# Designing a minibinder against trimethylguanosine synthase

The target is eukaryotic trimethylguanosine synthase: MESELSNKPTRRRSKKRKLSKRRLKIKGRKRTTEKGISPLVEKYWRQRYNLFSSYDDGIKMDEEGWFSVTPEEIAIRHAERSGGGCVIDCFSGVGGNTIQFAKMCHHVVAIDLDPHKVELAFNNAKIYGVEDYIDFIIGDFFQLASSLKGDVAFLAPPWGGPSYKTIPNFSLDLLKPKDGYSIFQAAQAITPNIIMFLPRNVDLRQVEELSWLSSPPLNIEIEENYVQNHLKGITAYFGGTAFGKLNL

The starting binder is: MREKIKLSPEESKLYLEYYSQLFDVKSFEIIDSDISPRKLTLEIDGLEVTFYIQNDDRVRRRLR

A model of the two together, with the target as the first chain:
Amino acid sequence: MESELSNKPTRRRSKKRKLSKRRLKIKGRKRTTEKGISPLVEKYWRQRYNLFSSYDDGIKMDEEGWFSVTPEEIAIRHAERSGGGCVIDCFSGVGGNTIQFAKMCHHVVAIDLDPHKVELAFNNAKIYGVEDYIDFIIGDFFQLASSLKGDVAFLAPPWGGPSYKTIPNFSLDLLKPKDGYSIFQAAQAITPNIIMFLPRNVDLRQVEELSWLSSPPLNIEIEENYVQNHLKGITAYFGGTAFGKLNL
Amino acid sequence: MREKIKLSPEESKLYLEYYSQLFDVKSFEIIDSDISPRKLTLEIDGLEVTFYIQNDDRVRRRLR
Repeated sequence: MESELSNKPTRRRSKKRKLSKRRLKIKGRKRTTEKGISPLVEKYWRQRYNLFSSYDDGIKMDEEGWFSVTPEEIAIRHAERSGGGCVIDCFSGVGGNTIQFAKMCHHVVAIDLDPHKVELAFNNAKIYGVEDYIDFIIGDFFQLASSLKGDVAFLAPPWGGPSYKTIPNFSLDLLKPKDGYSIFQAAQAITPNIIMFLPRNVDLRQVEELSWLSSPPLNIEIEENYVQNHLKGITAYFGGTAFGKLNL
Repeated sequence: MREKIKLSPEESKLYLEYYSQLFDVKSFEIIDSDISPRKLTLEIDGLEVTFYIQNDDRVRRRLR
């Protein structure tokens, strides 16, 4: 069954405007929606090059991927902070972070429970030419964690869909498929070097509490992630990924 | 229904040697492999793990 919406019309991106940005550079625009694209997905499709700069080269997405994939600029930042060793991408999805890790690291293990998402991630890694540096696992991260080897564990678990933005203070209990404490503890079975990507409205007190699940507590560094001057998320760096230059 | 595809002794040794680098385990066993799509299922200390693999030349390069 074919699920890809290919060869879609190019859309001009709508941008929040100051007066000077809107002068005669703004032409008459015709809004077009790809077949099968919901209004919610259309919003993210308009920003597609922020998600994958090579989008037009054959990137494939599922509906969840459109609103959950890490923007490429942010994924590059995560890779820069990883130290270059073996990274476990614990909830790899359609491969946004996986691809950028594979450009900078010796090896990436990309895990997702959904075989279809793994197939999309493999396609997308091939577009970027990095598939050889990645082992793709179809499986449950929580069942695998105690057996995996890796230098850094990367956690970008599902945030529960776009409605997360309406929550004044996003609790780690709202993360999927398990609460954020359970997710973090599973990653600790692999390594203390953890990078965790979280909603911009996350309860930072709870994030700091994660460091205390270790004895002694892990170093922690909190970073705000912006795309085009809009805060998109929070990245927490634990252990060797915090403050220091990890060289693996 | 999964169909068990018997790997050659050489292939089995190659995959087991390679995948042991990814896991901290005491035993590995290949229990299934699909040709299309290419999937390899291992039993690792009683846990089934499925890998999406595209060609074994990659694995050979990493071990040699």

All structures and outcomes here are computed predictions, and none comes from an experiment.

## 1. Positions 18, 21 and 52

What happens when the binder's Tyr18 changes to Asp, Gln21 to Asn and Tyr52 to Asp?

The design is predicted to be strongly deleterious, so the starting binder remains the template, the best design so far. Tyr18, in the first helix, hydrogen-bonds to target Asp135, while Tyr52, on the third strand, rests against target Val118 and Phe122. The mutant cannot be placed reliably, but charge repulsion and lost aromatic packing are plausible causes.

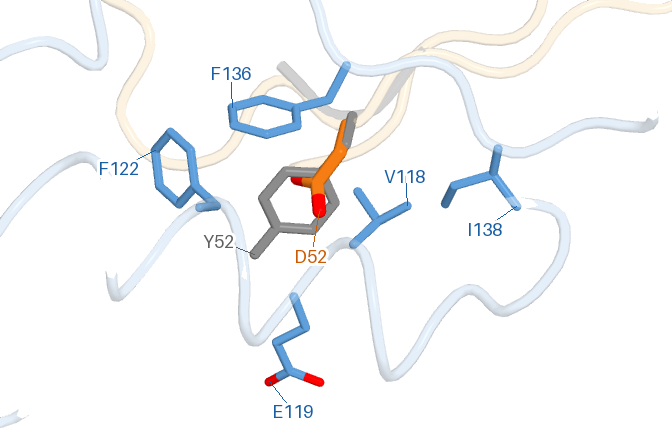
Binder Tyr52 (gray) to Asp (orange), with target Val118, Glu119 and Phe122 in blue. The close-ups each come from a single predicted structure, whose polar contacts are dashed; a bond that most other predictions lack is treated as absent in the text.

## 2. Positions 24, 47 and 52

How does the binder fare with Asp24 to Ser, Leu47 to Trp and Tyr52 to Met?

These mutations are predicted to be neutral and are not kept. In its loop, Ser24 preserves the backbone hydrogen bond to target Ser147. On the third strand, Trp47 touches target Gln143 but loses Leu144, while Met52 still covers target Val118 and Phe122, suggesting that a ring is dispensable there.

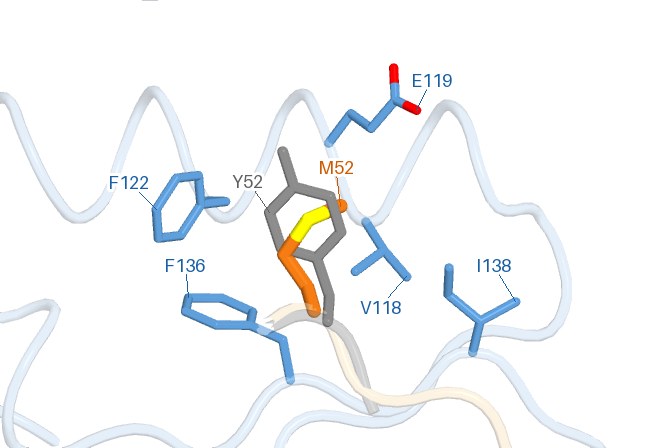
Binder Tyr52 to Met, beside target Val118, Glu119, Phe122 and Phe136.

## 3. Positions 23, 52 and 61

What follows from changing binder Phe23 to Glu, Tyr52 to Glu and Arg61 to Met?

Binding is predicted to be severely impaired, and the template stands. Its loop residue Phe23 lies against target Ser147 and Leu148, and Arg61, in the second helix, forms a salt bridge with target Asp132. No dependable bound arrangement emerges for the mutant, perhaps because carboxylates replace rings at largely nonpolar sites.

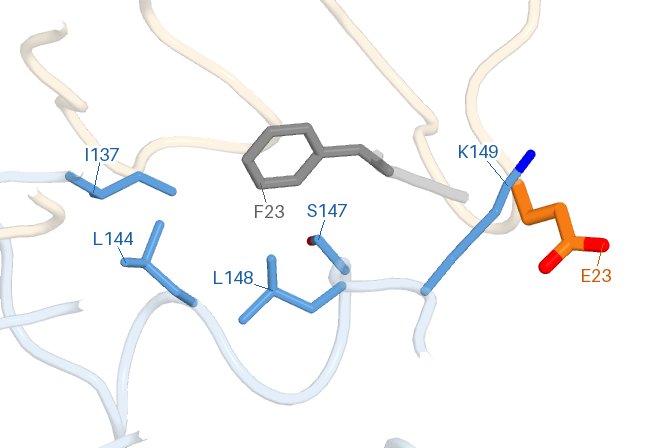
Binder Phe23 to Glu, overlaid on the earlier pose, near target Leu144, Ser147 and Leu148.

## 4. Positions 26, 39 and 58

What do Lys26 to Ser, Lys39 to Arg and Arg58 to Lys do to the binder?

They are predicted to be tolerated, without displacing the template. Loop position 26 has no lasting target contact, and either side chain at 39, on the second strand, meets target Ile138. In the second helix, Lys58 still reaches target Asp132 and Ile134 but lacks arginine's salt bridge to Asp135, which therefore seems unnecessary here.

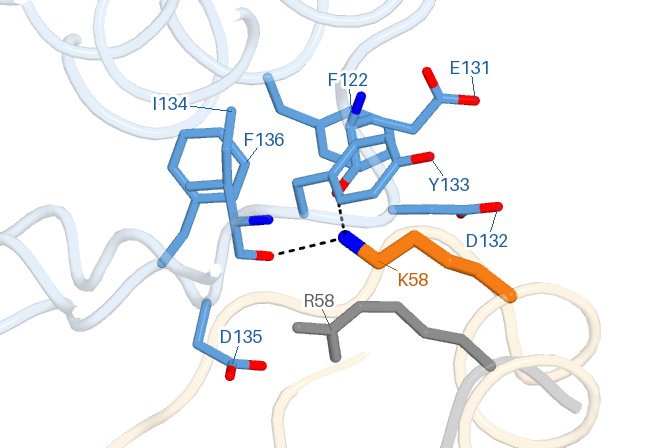
Binder Arg58 to Lys, with target Asp132, Ile134 and Asp135.

## 5. Position 22

What if the binder's only mutation is Leu22 to Glu?

This is predicted to improve binding, and the design becomes the template. Like leucine, Glu22 in the first helix touches target Asp135 and bonds backbone to backbone with Lys149. It adds a hydrogen bond to target His107, which binder Arg62 relinquishes, and packing against target Val109. These gains, with small shifts nearby, apparently outweigh the like charge of target Asp135.

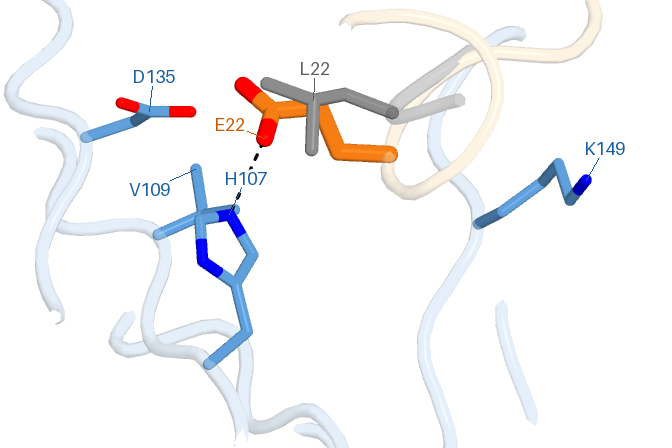
Binder Leu22 to Glu, among target His107, Val109, Asp135 and Lys149.

## 6. Positions 22, 52 and 62

How do Glu22 to His, Tyr52 to Arg and Arg62 to Val affect this binder?

Together they are expected to reduce affinity and are set aside. His22 keeps glutamate's partners and adds a hydrogen bond to target Asp135. Arg52 gains a salt bridge to target Glu119 but loses tyrosine's contact with Ile138, and position 62 is disengaged before and after. These contacts do not readily explain the decline.

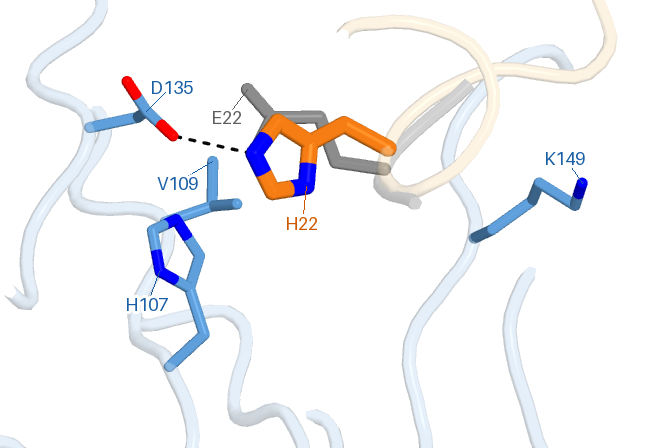
Binder Glu22 to His, facing target His107, Val109 and Asp135.

## 7. Positions 37, 52 and 61

What comes of binder Pro37 to Ala, Tyr52 to Arg and Arg61 to Glu?

The combination is predicted to be beneficial, and all three enter the template. Arg52 trades some of tyrosine's packing for a salt bridge to target Glu119, while still leaning on Phe122. Neither Ala37, in a loop, nor Glu61 holds on to the target, and their predecessors did little there. The charge pairing looks suitable, but design 6 has it too, so Arg52 cannot take sole credit.

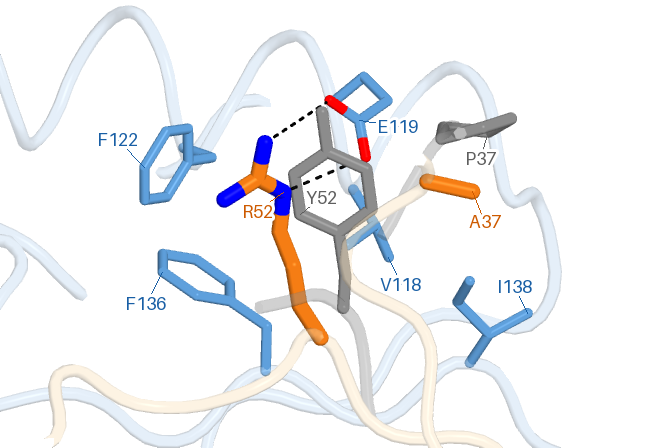
Binder Tyr52 to Arg and Pro37 to Ala, with target Glu119, Phe122 and Phe136.

## 8. Positions 47, 54 and 62

Where do Leu47 to Ser, Gln54 to Asn and Arg62 to Leu take the binder?

They are predicted to be highly damaging and are dropped. In the current template, loop residue Gln54 hydrogen-bonds to target Asp135 and the backbone of Asp132 and Ile134. The shorter Asn54 bonds to the target backbone at Glu131 instead. Ser47 loses target Leu144, and Leu62 loses the bond to target His107 that Arg62 had regained. Several losses may contribute.

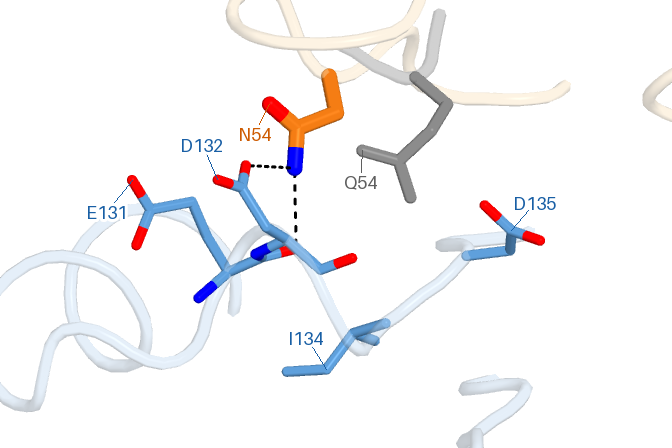
Binder Gln54 to Asn, near target Glu131, Asp132, Ile134 and Asp135.

## 9. Positions 21, 51 and 58

What is the effect of binder Gln21 to Thr, Phe51 to Leu and Arg58 to Glu?

The set is predicted to impair binding, leaving the template unchanged. Position 21 still only grazes target Lys149, and Leu51 keeps the strand's contact with target Ile137. The likelier cause is Glu58, which gives up arginine's hydrogen bonds to target His106, His107 and Asp132 and brings negative charge near Asp135.

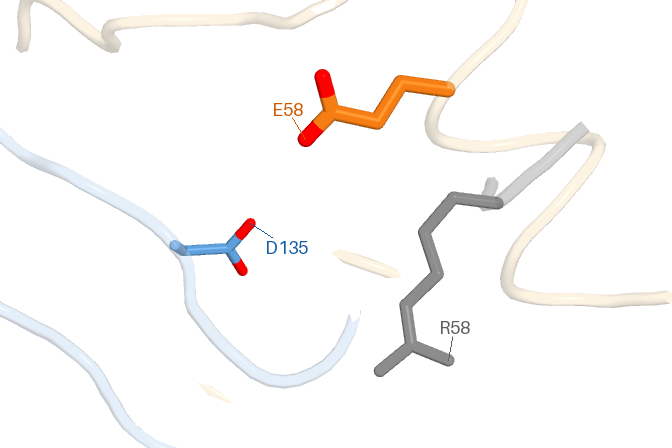
Binder Arg58 to Glu beside target Asp135, with the old binder overlaid on the new pose.

## 10. Positions 19, 21 and 52

How does the binder respond to Tyr19 to Phe, Gln21 to Lys and Arg52 to Gln?

Affinity is expected to fall sharply, so none is retained. Without its hydroxyl, position 19 in the first helix no longer meets target Asp135, while Lys21 stays peripheral. Gln52 touches target Val118 but forfeits both the Glu119 salt bridge and the Phe122 packing, which may leave that patch poorly held.

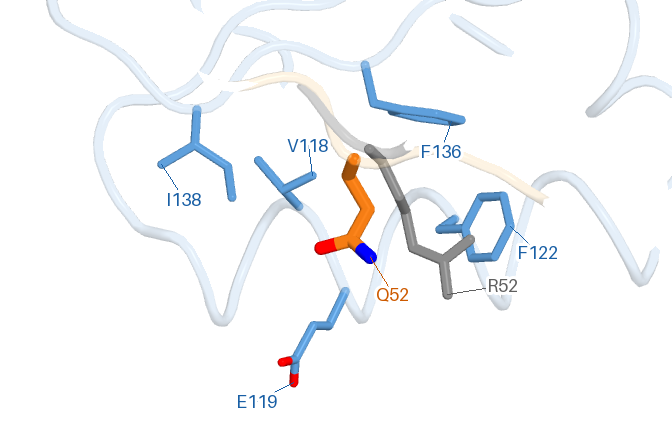
Binder Arg52 to Gln, opposite target Val118, Glu119 and Phe122.

## 11. Positions 22, 25 and 54

What about Glu22 to Leu, Val25 to Tyr and Gln54 to Arg in the binder?

This design is predicted to be deleterious, and the template holds. Leu22 loses target His107 and Val109, reversing the mutation of design 5, and Tyr25 loses valine's loop contact with target Ser147. Arg54 forms a salt bridge with target Asp135 but releases the Ile134 backbone. The new charge pair apparently cannot compensate.

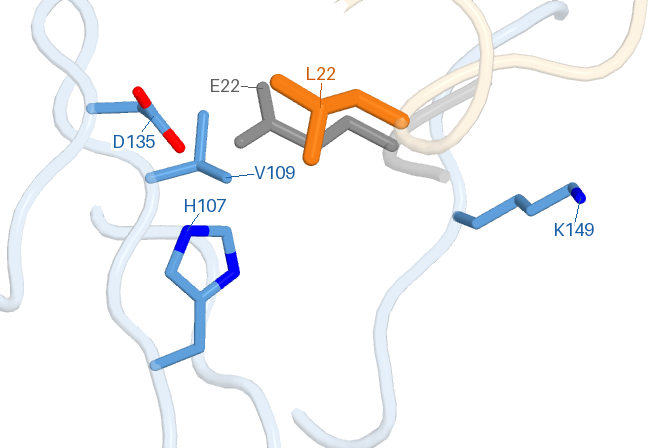
Binder Glu22 to Leu, with target His107, Val109 and Asp135.

## 12. Positions 20, 23 and 54

What results from binder Ser20 to Gln, Phe23 to Gln and Gln54 to Glu?

The mutations are predicted to impair binding greatly and are discarded. Ser20 has no stable contact to lose, and the mutant's placement is too uncertain to read. By inference, polar Gln23 is a poor match for target Leu148, and Glu54 replaces a hydrogen-bond donor with an acid beside target Asp132 and Asp135.

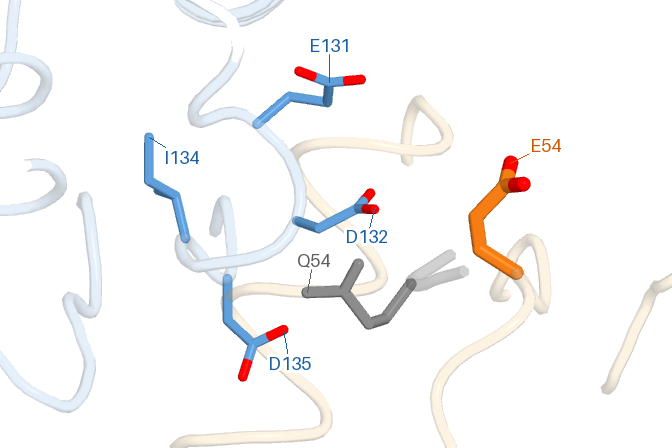
Binder Gln54 to Glu, superimposed on the earlier pose, near target Asp132, Ile134 and Asp135.

## 13. Positions 23, 50 and 58

How does a binder with Phe23 to Tyr, Thr50 to Ser and Arg58 to Tyr compare?

The change is predicted to be neutral and is not adopted. Tyr23 keeps a ring against target Leu148 and hydrogen-bonds to Asp135, while Ser50 preserves the strand's backbone pairing with target Ile138. Tyr58 takes over much of arginine's role at target His106, His107, Asp132 and Tyr133. Binder Glu22, however, loses target His107 and Val109, so gains and losses may cancel.

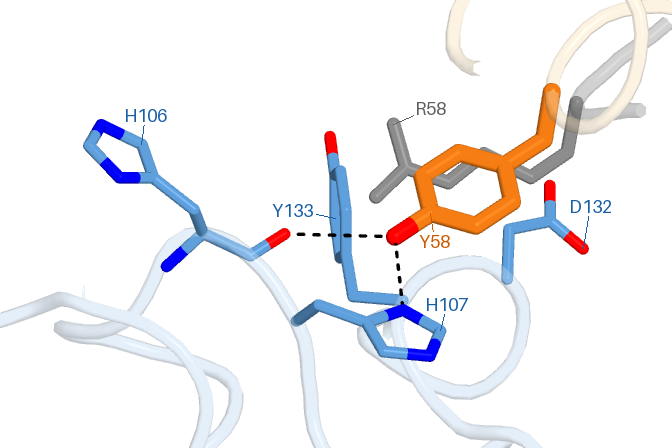
Binder Arg58 to Tyr, alongside target His106, His107, Asp132 and Tyr133.

## 14. Positions 22, 54 and 62

What happens with binder Glu22 to Phe, Gln54 to Arg and Arg62 to Val?

A large reduction in affinity is expected, and the template stays. Phe22 lies against target Cys86, His107 and Val109 but cannot supply glutamate's side-chain hydrogen bond. Binder positions 58 and 62 also stop bonding to target His107, and Arg54 again exchanges target Ile134 for a salt bridge with Asp135. The combined loss of hydrogen bonds may be responsible.

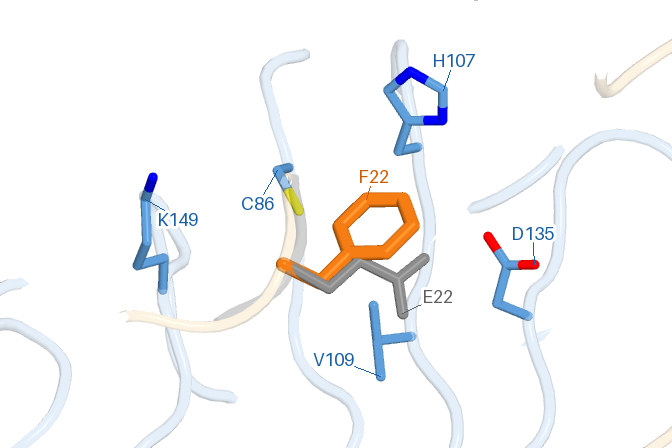
Binder Glu22 to Phe, with target Cys86, His107 and Val109.

## 15. Positions 43, 56 and 62

What do Glu43 to Leu, Asp56 to Ile and Arg62 to Val mean for the binder?

They are predicted to be advantageous and are carried forward. Neither position 43, on the second strand, nor 56, in the second helix, engages the target steadily before or after. Val62 gives up arginine's hold on target His107, while binder Val49 gains contact with target Ile137. The contacts offer little explanation, although removing acids might ease the approach to an acidic surface.

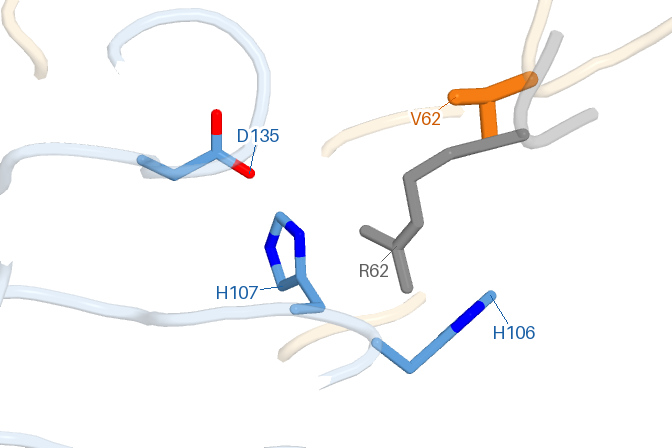
Binder Arg62 to Val, near target His106, His107 and Asp135.

## What the target wants from a binder

Design 15 is the best overall and is predicted to bind far better than the start. It carries Leu22 to Glu, Pro37 to Ala, Glu43 to Leu, Tyr52 to Arg, Asp56 to Ile, Arg61 to Glu and Arg62 to Val.

Its sequence is: MREKIKLSPEESKLYLEYYSQEFDVKSFEIIDSDISARKLTLLIDGLEVTFRIQNIDRVREVLR

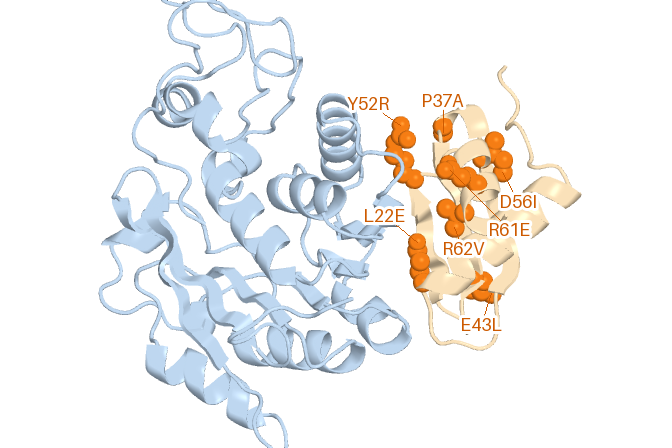
The final complex, with the target pale blue, the binder pale orange and side chains that differ from the start as orange spheres.

The predictions favor a binder anchored through its backbone, with positions 50 and 52 pairing with target Ile138 and Phe136, and positions 22 and 24 with target Lys149 and Ser147. Around these bonds they favor an aromatic ring at binder position 23 and nonpolar side chains at 47, 49 and 51, covering target Ile137, Leu144 and Leu148.

Glutamate at binder position 22, reaching target His107, is the only preference isolated by a single mutation, so the rest are inferences. Binder position 52 appears to suit a large side chain that reaches target Phe122, whether Tyr, Met or Arg, with Arg also pairing with target Glu119. Binder Gln54 and either Arg or Tyr at 58 complement the surface around target Asp132, and binder Tyr18 and Tyr19 meet target Asp135.

The predictions disfavor designs with acids at binder positions 18, 23, 52, 54 or 58, with polar nonaromatic residues at 23 or 47, or with Gln54 replaced even by the closely related asparagine.